Interviewer: The target is a polymerase nucleotidyl transferase domain-containing protein.

Target sequence: MVSLLPGEPSGHQNGSMTSTTASKPIEPRLAGMVAGIRQLIPAADVRLFGSRARGDGRADSDVDLLITVPDAWLAQRDRFGLLADLWGAVAQPDLSVDLVLHSSSEVARRAKEPGSLVYEAMREGVLLDGQA

Starting minibinder sequence: MSERKRKAKELLEIIEEVLKDPEIMKQLSPKMRRYLELMYKALKEHGFLPKEIREVLDEFKRMPKSLVSKIIFAQEVVKAFEDDKSFKDEDFQ

Modelled complex:
């Protein structure tokens, strides 16, 4: 019952920094990726899918993103060139990012194909930044 | 028939070029590298070329060849391979 000198000890028990929120927050790195994508494609919908969206991802898990772009916007551009620019905007040396880029019509079509990446993304994915 | 074999051979040659280039390979995620190697093995042994992979090859052929375009090609062909239901999931887990 005799206490030591409690005045200066790290009484704040550093572990208090562990998030107490049960929601699925965007990691700061995810927020940066979305910002980069939106700089290139302001109208893009960005949806996180895969293990991280399911909540069973690990620190070294890939970041899987579905980027949906309006048909008319994408039709005026070279899809592979756009993918190259997007990859440059999100690439990080210690984190693998997989991008899936499709027009809205293509997403609608592929979402009906069980087993496709888009089907998986629409079933389990989380829309980032609240943009629809 | 010979056209499908010619495109499959062309795809294998491009994938070999990708697999041999450390600058390209280091830019691929570990998952992508594994899938690319599995796809190469499957194509070499079975010689078929799924429809969606042919489409990706056609897109790539319209681009100037650069380090970046080859990286994008490798990523896109793996995704098309992953989407092709004619390939068994056992090769991807």
């Amino acid at each position: 019952m005799v206490s030591l000198l409690p005045g200066e000890p790290s009484g704040h028990q550093n572990g208090s920094m562990t998030s107490t929120t049960a929601s699925k927050p965007i990691e700061p790195r995810l927020a940066g990726m979305v910002a980069g994508i939106r700089q290139l494609i302001p109208a893009a919908d960005v949806r996180l899918f895969g293990s991280r969206a399911r909540g069973d991802g690990r620190a070294d898990s890939d970041v899987d993103l579905l980027i949906t772009v309006p048909d008319a916007w994408l039709a005026q551009r070279d899809r592979f060139g756009l993918l190259a620019d997007l990859w440059g905007a999100v690439a990080q040396p210690d984190l693998s990012v997989d991008l899936v880029l499709h027009s809205s019509s293509e997403v609608a079509r592929r979402a009906k194909e069980p087993g496709s990446l888009v089907y998986e993304a629409m079933r389990e994915g989380v829309l980032l930044d609240g943009q629809a | 028939m010979s056209e499908r074999k010619r495109k499959a051979k062309e795809l294998l040659e491009i994938i070999e070029e990708v697999l041999k280039d450390p600058e390209i390979m280091k830019q691929l995620s570990p998952k992508m590298r594994r899938y690319l190697e599995l796809m190469y093995k499957a194509l070499k042994e079975h010689g078929f070329l799924p429809k969606e992979i042919r489409e990706v090859l056609d897109e790539f052929k319209r681009m100037p060849k650069s380090l970046v375009s080859k990286i994008i090609f490798a990523q896109e062909v793996v995704k098309a391979f992953e989407d092709d239901k004619s390939f068994k999931d056992e090769d991807f887990q």

Designer: All structures and effects on binding here are a prediction model's presumably reasonable guesses, not measurements.

Interviewer: The first design changes binder lysine 85 to valine, in helix 5. What happens?

Designer: The calculation disfavors it. Lys85 hydrogen-bonds to the backbone of target Pro114, which a valine side chain cannot do. That loss may matter, but the altered binder cannot be placed reliably. The starting design remains our reference, the best so far.

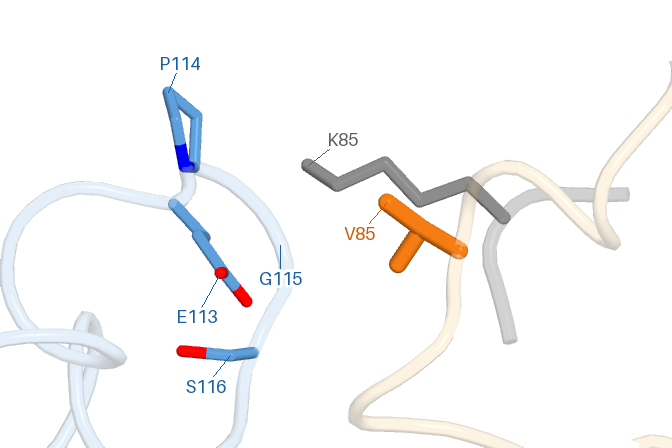
Binder lysine 85 to valine near target Pro114, with the old side chain gray, the new one orange and target residues blue. Throughout, dashed lines are the polar contacts of just the one model drawn; only those that persist from model to model count as bonds in the text.

Interviewer: What about glutamate 59 to glycine in helix 4, with lysine 88 to tyrosine in helix 5?

Designer: The pair is favored and becomes the reference. Binder Glu59 had a salt bridge to target Arg79 and rested against target Phe80, which glycine only grazes. Position 88 makes no lasting contact either way. The binder shifts: its Ser29 gains a hydrogen bond to target Asp62 and its Arg62 a salt bridge to target Asp78, while its Ile72 and Lys85 let go of target Phe80 and Pro114, respectively. The new seating may explain the gain, but neither substitution can take sole credit.

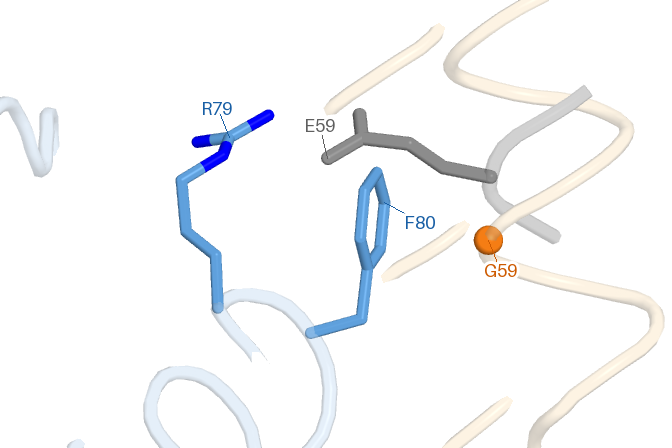
Binder glutamate 59 to glycine, with target Arg79 and Phe80.

Interviewer: And isoleucine 71 to valine, in helix 5?

Designer: That is disfavored. Binder Ile71 lies against target Trp87, and valine, a carbon shorter, may cover the ring less well. The new pose is too uncertain to confirm this.

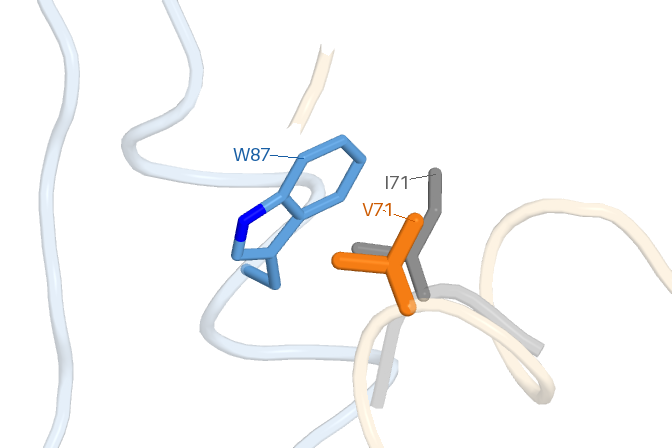
Binder isoleucine 71 to valine beside target Trp87.

Interviewer: How does methionine 63 to arginine, in the loop before helix 5, fare alongside serine 69 to histidine within that helix?

Designer: The calculation strongly disfavors them. In the reference, binder Met63 touches target Phe80, while Ser69 has no regular partner. With no dependable placement for this design, I cannot separate the two effects.

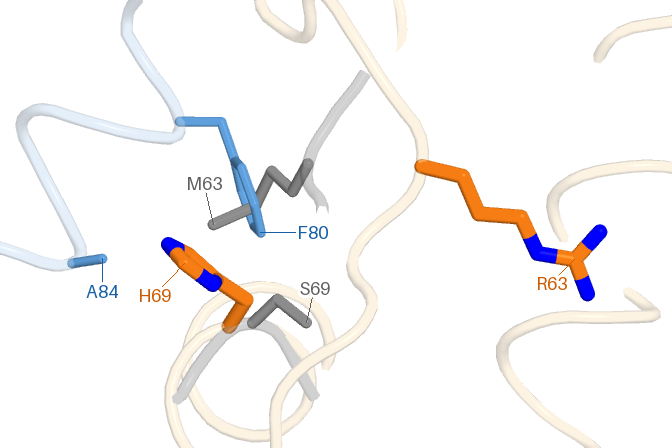
Binder serine 69 to histidine and methionine 63 to arginine, with target Phe80 and Ala84.

Interviewer: Next come proline 30 to lysine in helix 3, plus isoleucine 72 to valine and glutamate 76 to glutamine in helix 5.

Designer: This design is strongly favored, and all three carry forward. Position 30 loses a faint touch on target Asp62. Binder Val72 keeps isoleucine's contacts with target Leu83, Ala84 and Trp87 and adds Phe80. At binder position 76, glutamine gives up the salt bridge to target Arg79 and contact with Phe80, stays against Leu83, and hydrogen-bonds to the backbone of target Leu99.

Elsewhere, binder Ser29 and Gln75 gain hydrogen bonds to the target backbone at Ser96 and Val97, and binder Met63 reaches target Gly81. Together, the changes may seat helix 5 better between the target's hydrophobic helix and its strand.

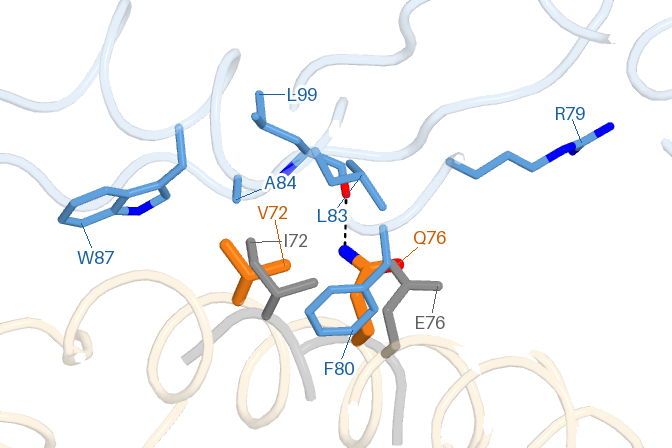
Binder isoleucine 72 to valine and glutamate 76 to glutamine, among target Arg79, Phe80, Leu83, Trp87 and Leu99.

Interviewer: Suppose we change leucine 28 to glutamine in a loop, with serine 69 to tyrosine and isoleucine 71 to tyrosine?

Designer: That combination is heavily disfavored. Binder Leu28 and Ser69 only brushed target Ser96 and Phe80, while Ile71 leaned on target Trp87. The added rings might crowd the target helix, though there is no trustworthy pose to show it.

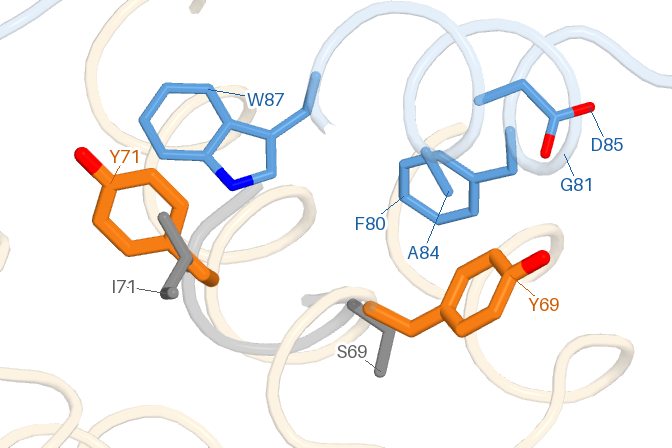
Binder isoleucine 71 to tyrosine and serine 69 to tyrosine, near target Phe80, Ala84 and Trp87.

Interviewer: What does lysine 79 to asparagine do, in helix 5?

Designer: It is favored by the calculation and joins the reference. Binder Lys79 formed salt bridges with target Asp64 and Asp98 and lay against Val100 and Leu117. Asparagine keeps the Leu117 contact and hydrogen-bonds to the backbone of target Leu99, while binder Ser29 loses its backbone bond to target Ser96. A short amide apparently suits this strand better, perhaps because binder Lys31 already pairs with those aspartates.

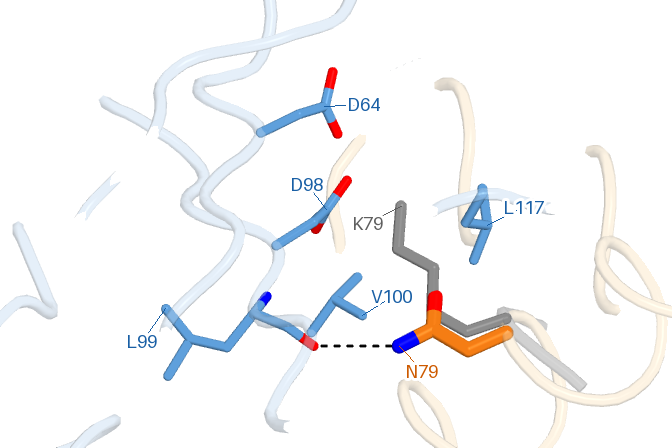
Binder lysine 79 to asparagine, with target Asp64, Asp98, Leu99, Val100 and Leu117.

Interviewer: And lysine 31 to arginine, in helix 3?

Designer: The calculation disfavors it, so lysine stays. Both side chains form salt bridges with target Asp64 and Asp98, and the contacts do not explain the difference.

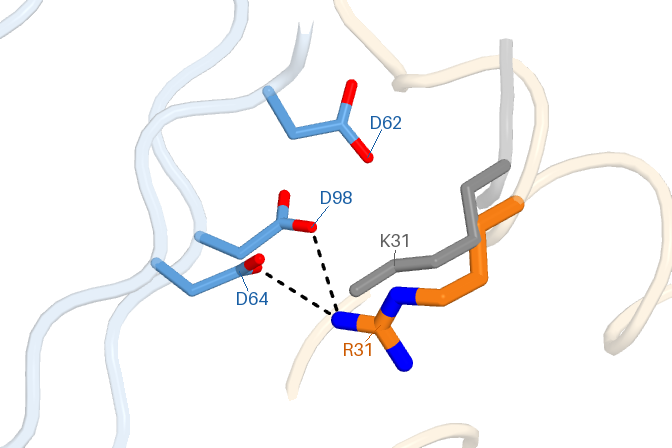
Binder lysine 31 to arginine beside target Asp62, Asp64 and Asp98.

Interviewer: Next door, what about methionine 32 to asparagine?

Designer: The calculation is indifferent, and methionine is retained. Packing against target Asp98 becomes a hydrogen bond to it, but binder Lys31 loses its salt bridge to target Asp64. The gain and loss may cancel.

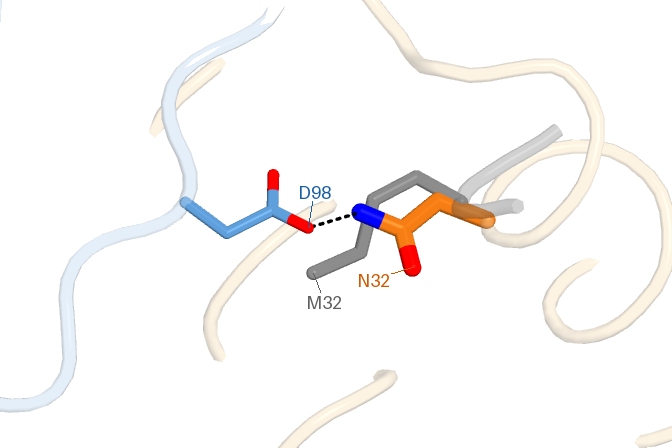
Binder methionine 32 to asparagine beside target Asp98.

Interviewer: How about valine 68 to lysine, early in helix 5?

Designer: It comes out disfavored. Lysine preserves valine's contacts with target Ala84 and Trp87, but the bridge from binder Lys31 to target Asp64 disappears. A longer side chain here may disturb the fit farther along the interface.

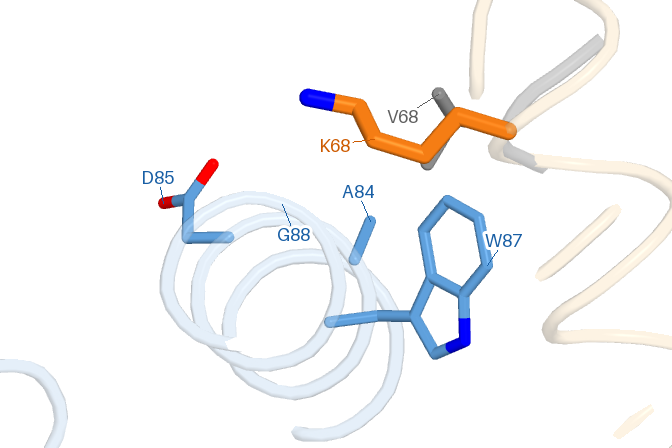
Binder valine 68 to lysine, with target Ala84, Asp85, Trp87 and Gly88.

Interviewer: What happens with methionine 63 to arginine alone?

Designer: Against this reference, it is strongly disfavored. Methionine sat against target Phe80, whereas arginine finds no stable partner. Binder Arg62 also loses its bridge to target Asp78, and binder Val72 its contact with target Ala84. Leaving position 63 unengaged seems to loosen the surrounding region.

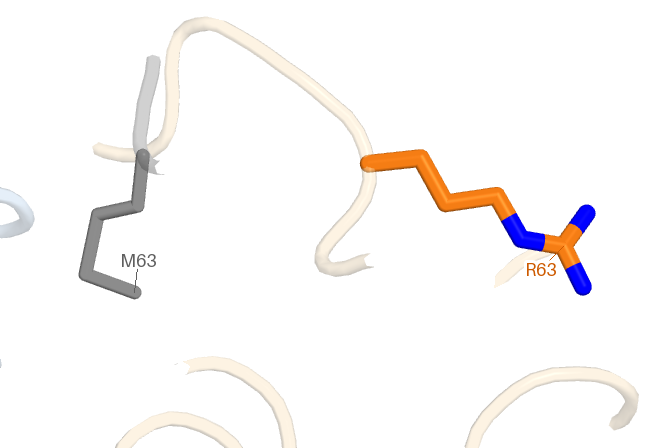
Binder methionine 63 to arginine, with the old binder overlaid on the new pose.

Interviewer: Now take glutamate 52 to arginine and arginine 62 to glutamine, both in helix 4, with valine 72 to alanine.

Designer: The calculation disfavors this by a wide margin and leaves the pose unresolved. Binder Glu52 paired with target Arg110, Arg62 with target Asp78, and Val72 nestled among target Leu83, Ala84 and Trp87. Reversing one charge, removing another and shrinking a hydrophobic side chain could each contribute.

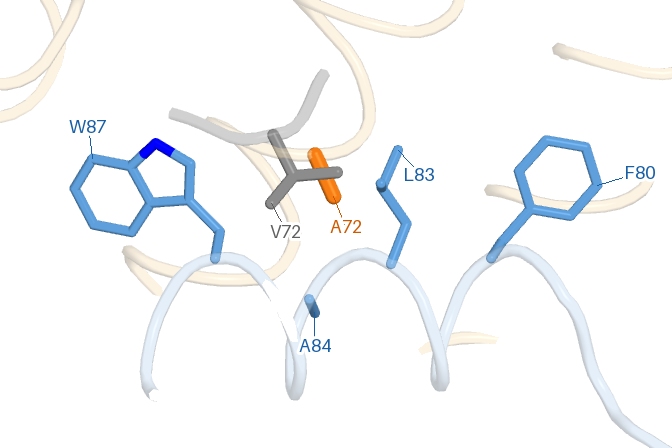
Binder valine 72 to alanine among target Phe80, Leu83, Ala84 and Trp87.

Interviewer: What of lysine 30 to histidine, glycine 59 to isoleucine and asparagine 79 to phenylalanine?

Designer: They are strongly disfavored, with no clear docking arrangement. Binder Lys30 had no consistent partner, and Gly59 only skimmed target Phe80. Binder Asn79 touched target Leu117 and bonded to the Leu99 backbone. Phenylalanine's side chain cannot make that bond, but added bulk at position 59 could also be responsible.

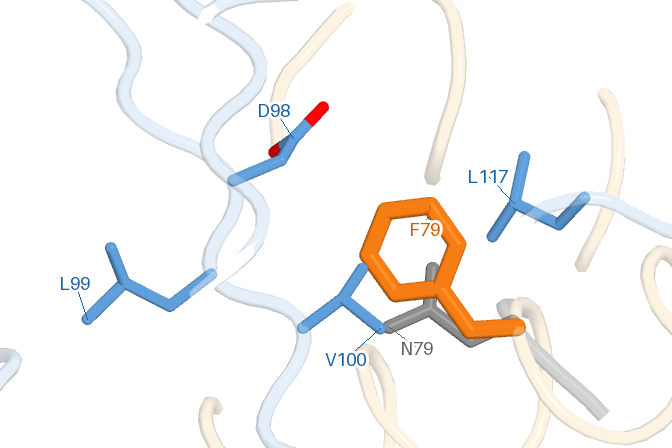
Binder asparagine 79 to phenylalanine, with target Asp98, Leu99, Val100 and Leu117.

Interviewer: Within helix 5, how do leucine 67 to phenylalanine, glutamate 82 to histidine and aspartate 84 to asparagine fare?

Designer: The calculation favors the set, making it the new reference. Binder Glu82 touched target Leu117; histidine keeps that contact, adds target Ser116 and hydrogen-bonds to target Glu120. Replacing an acid with a hydrogen-bond donor near another acid plausibly helps. Binder positions 67 and 84 have no persistent contacts before or after, though they could contribute indirectly.

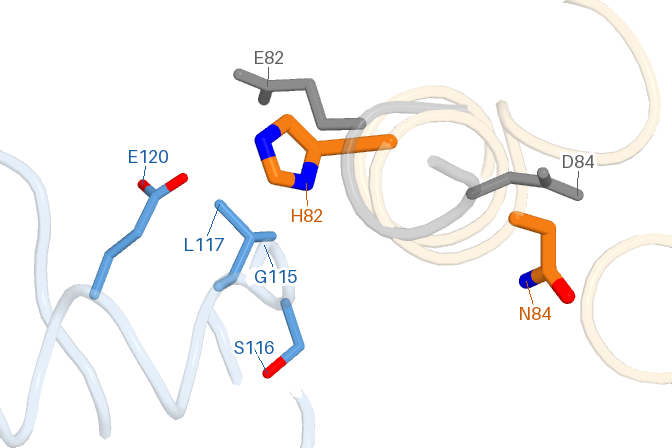
Binder glutamate 82 to histidine and aspartate 84 to asparagine, near target Ser116, Leu117 and Glu120.

Interviewer: And methionine 63 to arginine on this reference?

Designer: Here it is neither favored nor disfavored, so methionine stays. Arginine now keeps methionine's contacts with target Phe80 and Gly81 and adds a salt bridge to target Asp78. Its earlier penalty therefore seems to depend on context: arginine is tolerated when the packing survives.

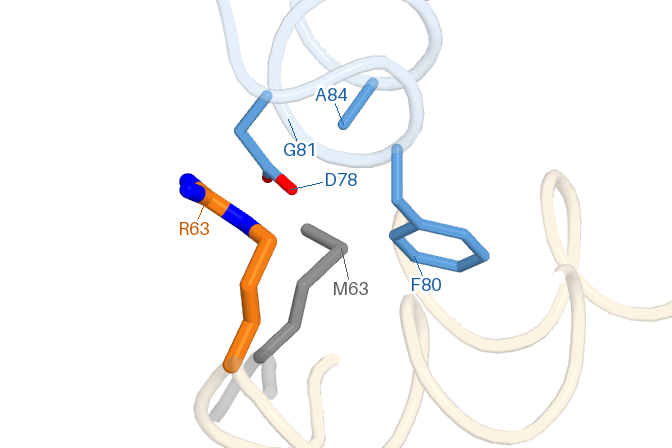
Binder methionine 63 to arginine, with target Asp78, Phe80, Gly81 and Ala84.

Interviewer: What about valine 68 to tyrosine?

Designer: That substitution is disfavored. Tyrosine still meets target Trp87 but trades Ala84 for Gly88, and binder Lys31 loses its bridge to target Asp98. As with lysine at position 68, a larger residue seems to unsettle a distant charge pair.

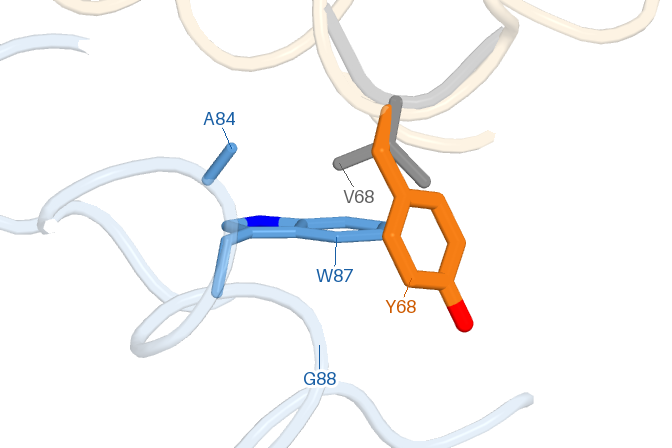
Binder valine 68 to tyrosine beside target Ala84, Trp87 and Gly88.

Interviewer: And glutamine 75 to glutamate, in helix 5?

Designer: The calculation disfavors it. Binder Gln75 hydrogen-bonds to the backbone of target Val97. Glutamate has a similar shape but no amide to donate a hydrogen bond, and it puts negative charge near target Asp98. Both effects probably count against it.

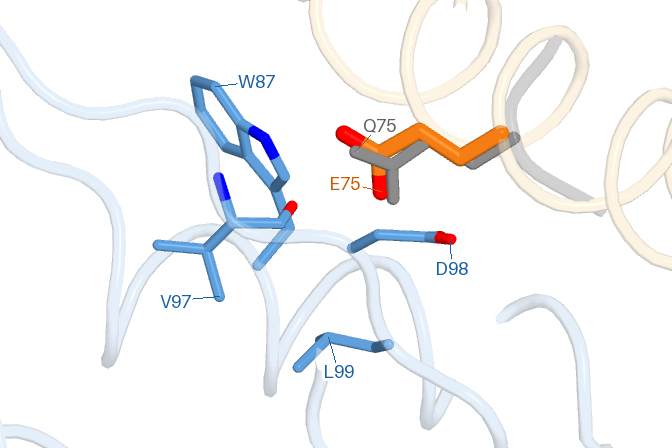
Binder glutamine 75 to glutamate, with target Trp87, Val97, Asp98 and Leu99.

Interviewer: What comes of combining lysine 31 to arginine, methionine 32 to asparagine and, late in helix 5, glutamate 90 to proline?

Designer: The calculation has no real preference, and the reference stands. Binder Arg31 gives up lysine's bridges to target Asp64 and Asp98 and merely grazes Asp62. Binder Asn32 replaces packing against target Asp98 with a hydrogen bond, and position 90 stays unengaged. The contacts do not show why losing those bridges costs so little here.

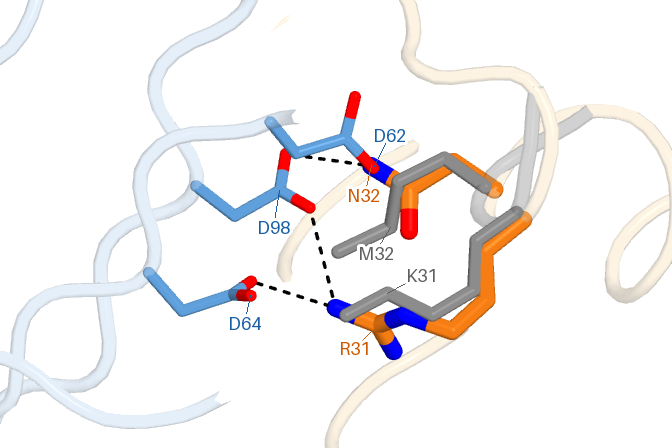
Binder lysine 31 to arginine and methionine 32 to asparagine, with target Asp62, Asp64 and Asp98.

Interviewer: Which design is best overall?

Designer: The reference carrying Lys30, Gly59, Phe67, Val72, Gln76, Asn79, His82, Asn84 and Tyr88. The calculation strongly favors it over the start and predicts its interface with confidence.

Final sequence: MSERKRKAKELLEIIEEVLKDPEIMKQLSKKMRRYLELMYKALKEHGFLPKEIREVLDGFKRMPKSFVSKIVFAQQVVNAFHDNKSFYDEDFQ

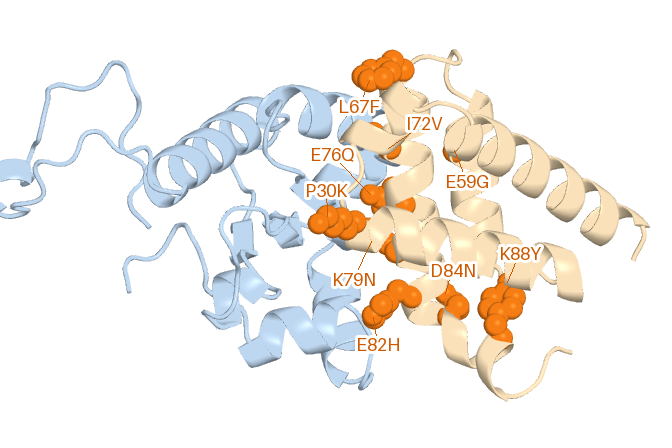
The final complex, with the target pale blue, the binder pale orange and side chains that differ from the start as orange spheres.

Interviewer: So what does this target want from a binder?

Designer: The predictions favor hydrophobic side chains against the target helix bearing Phe80, Leu83, Ala84 and Trp87. Binder Val56, Phe60 and Met63 gather around that phenylalanine, while binder Val68, Ile71 and Val72 cover the helix face. Size appears to matter, with 68 best kept small and 71 left unshortened.

Along the target strand, they favor neutral amides at binder positions 75, 76 and 79, bonding to the backbone of target Val97 and Leu99. Around this center sit complementary partners: binder Lys31 for target Asp64 and Asp98, binder Arg62 for target Asp78, binder Glu52 and Asp83 for target Arg110, and binder His82 for target Glu120.

They disfavor an acid at binder position 75 and, on the weaker evidence of combined substitutions, aromatic rings at 71 or 79 and alanine at 72. Arginine at 31 or 63 is at best tolerated, depending on the rest of the binder.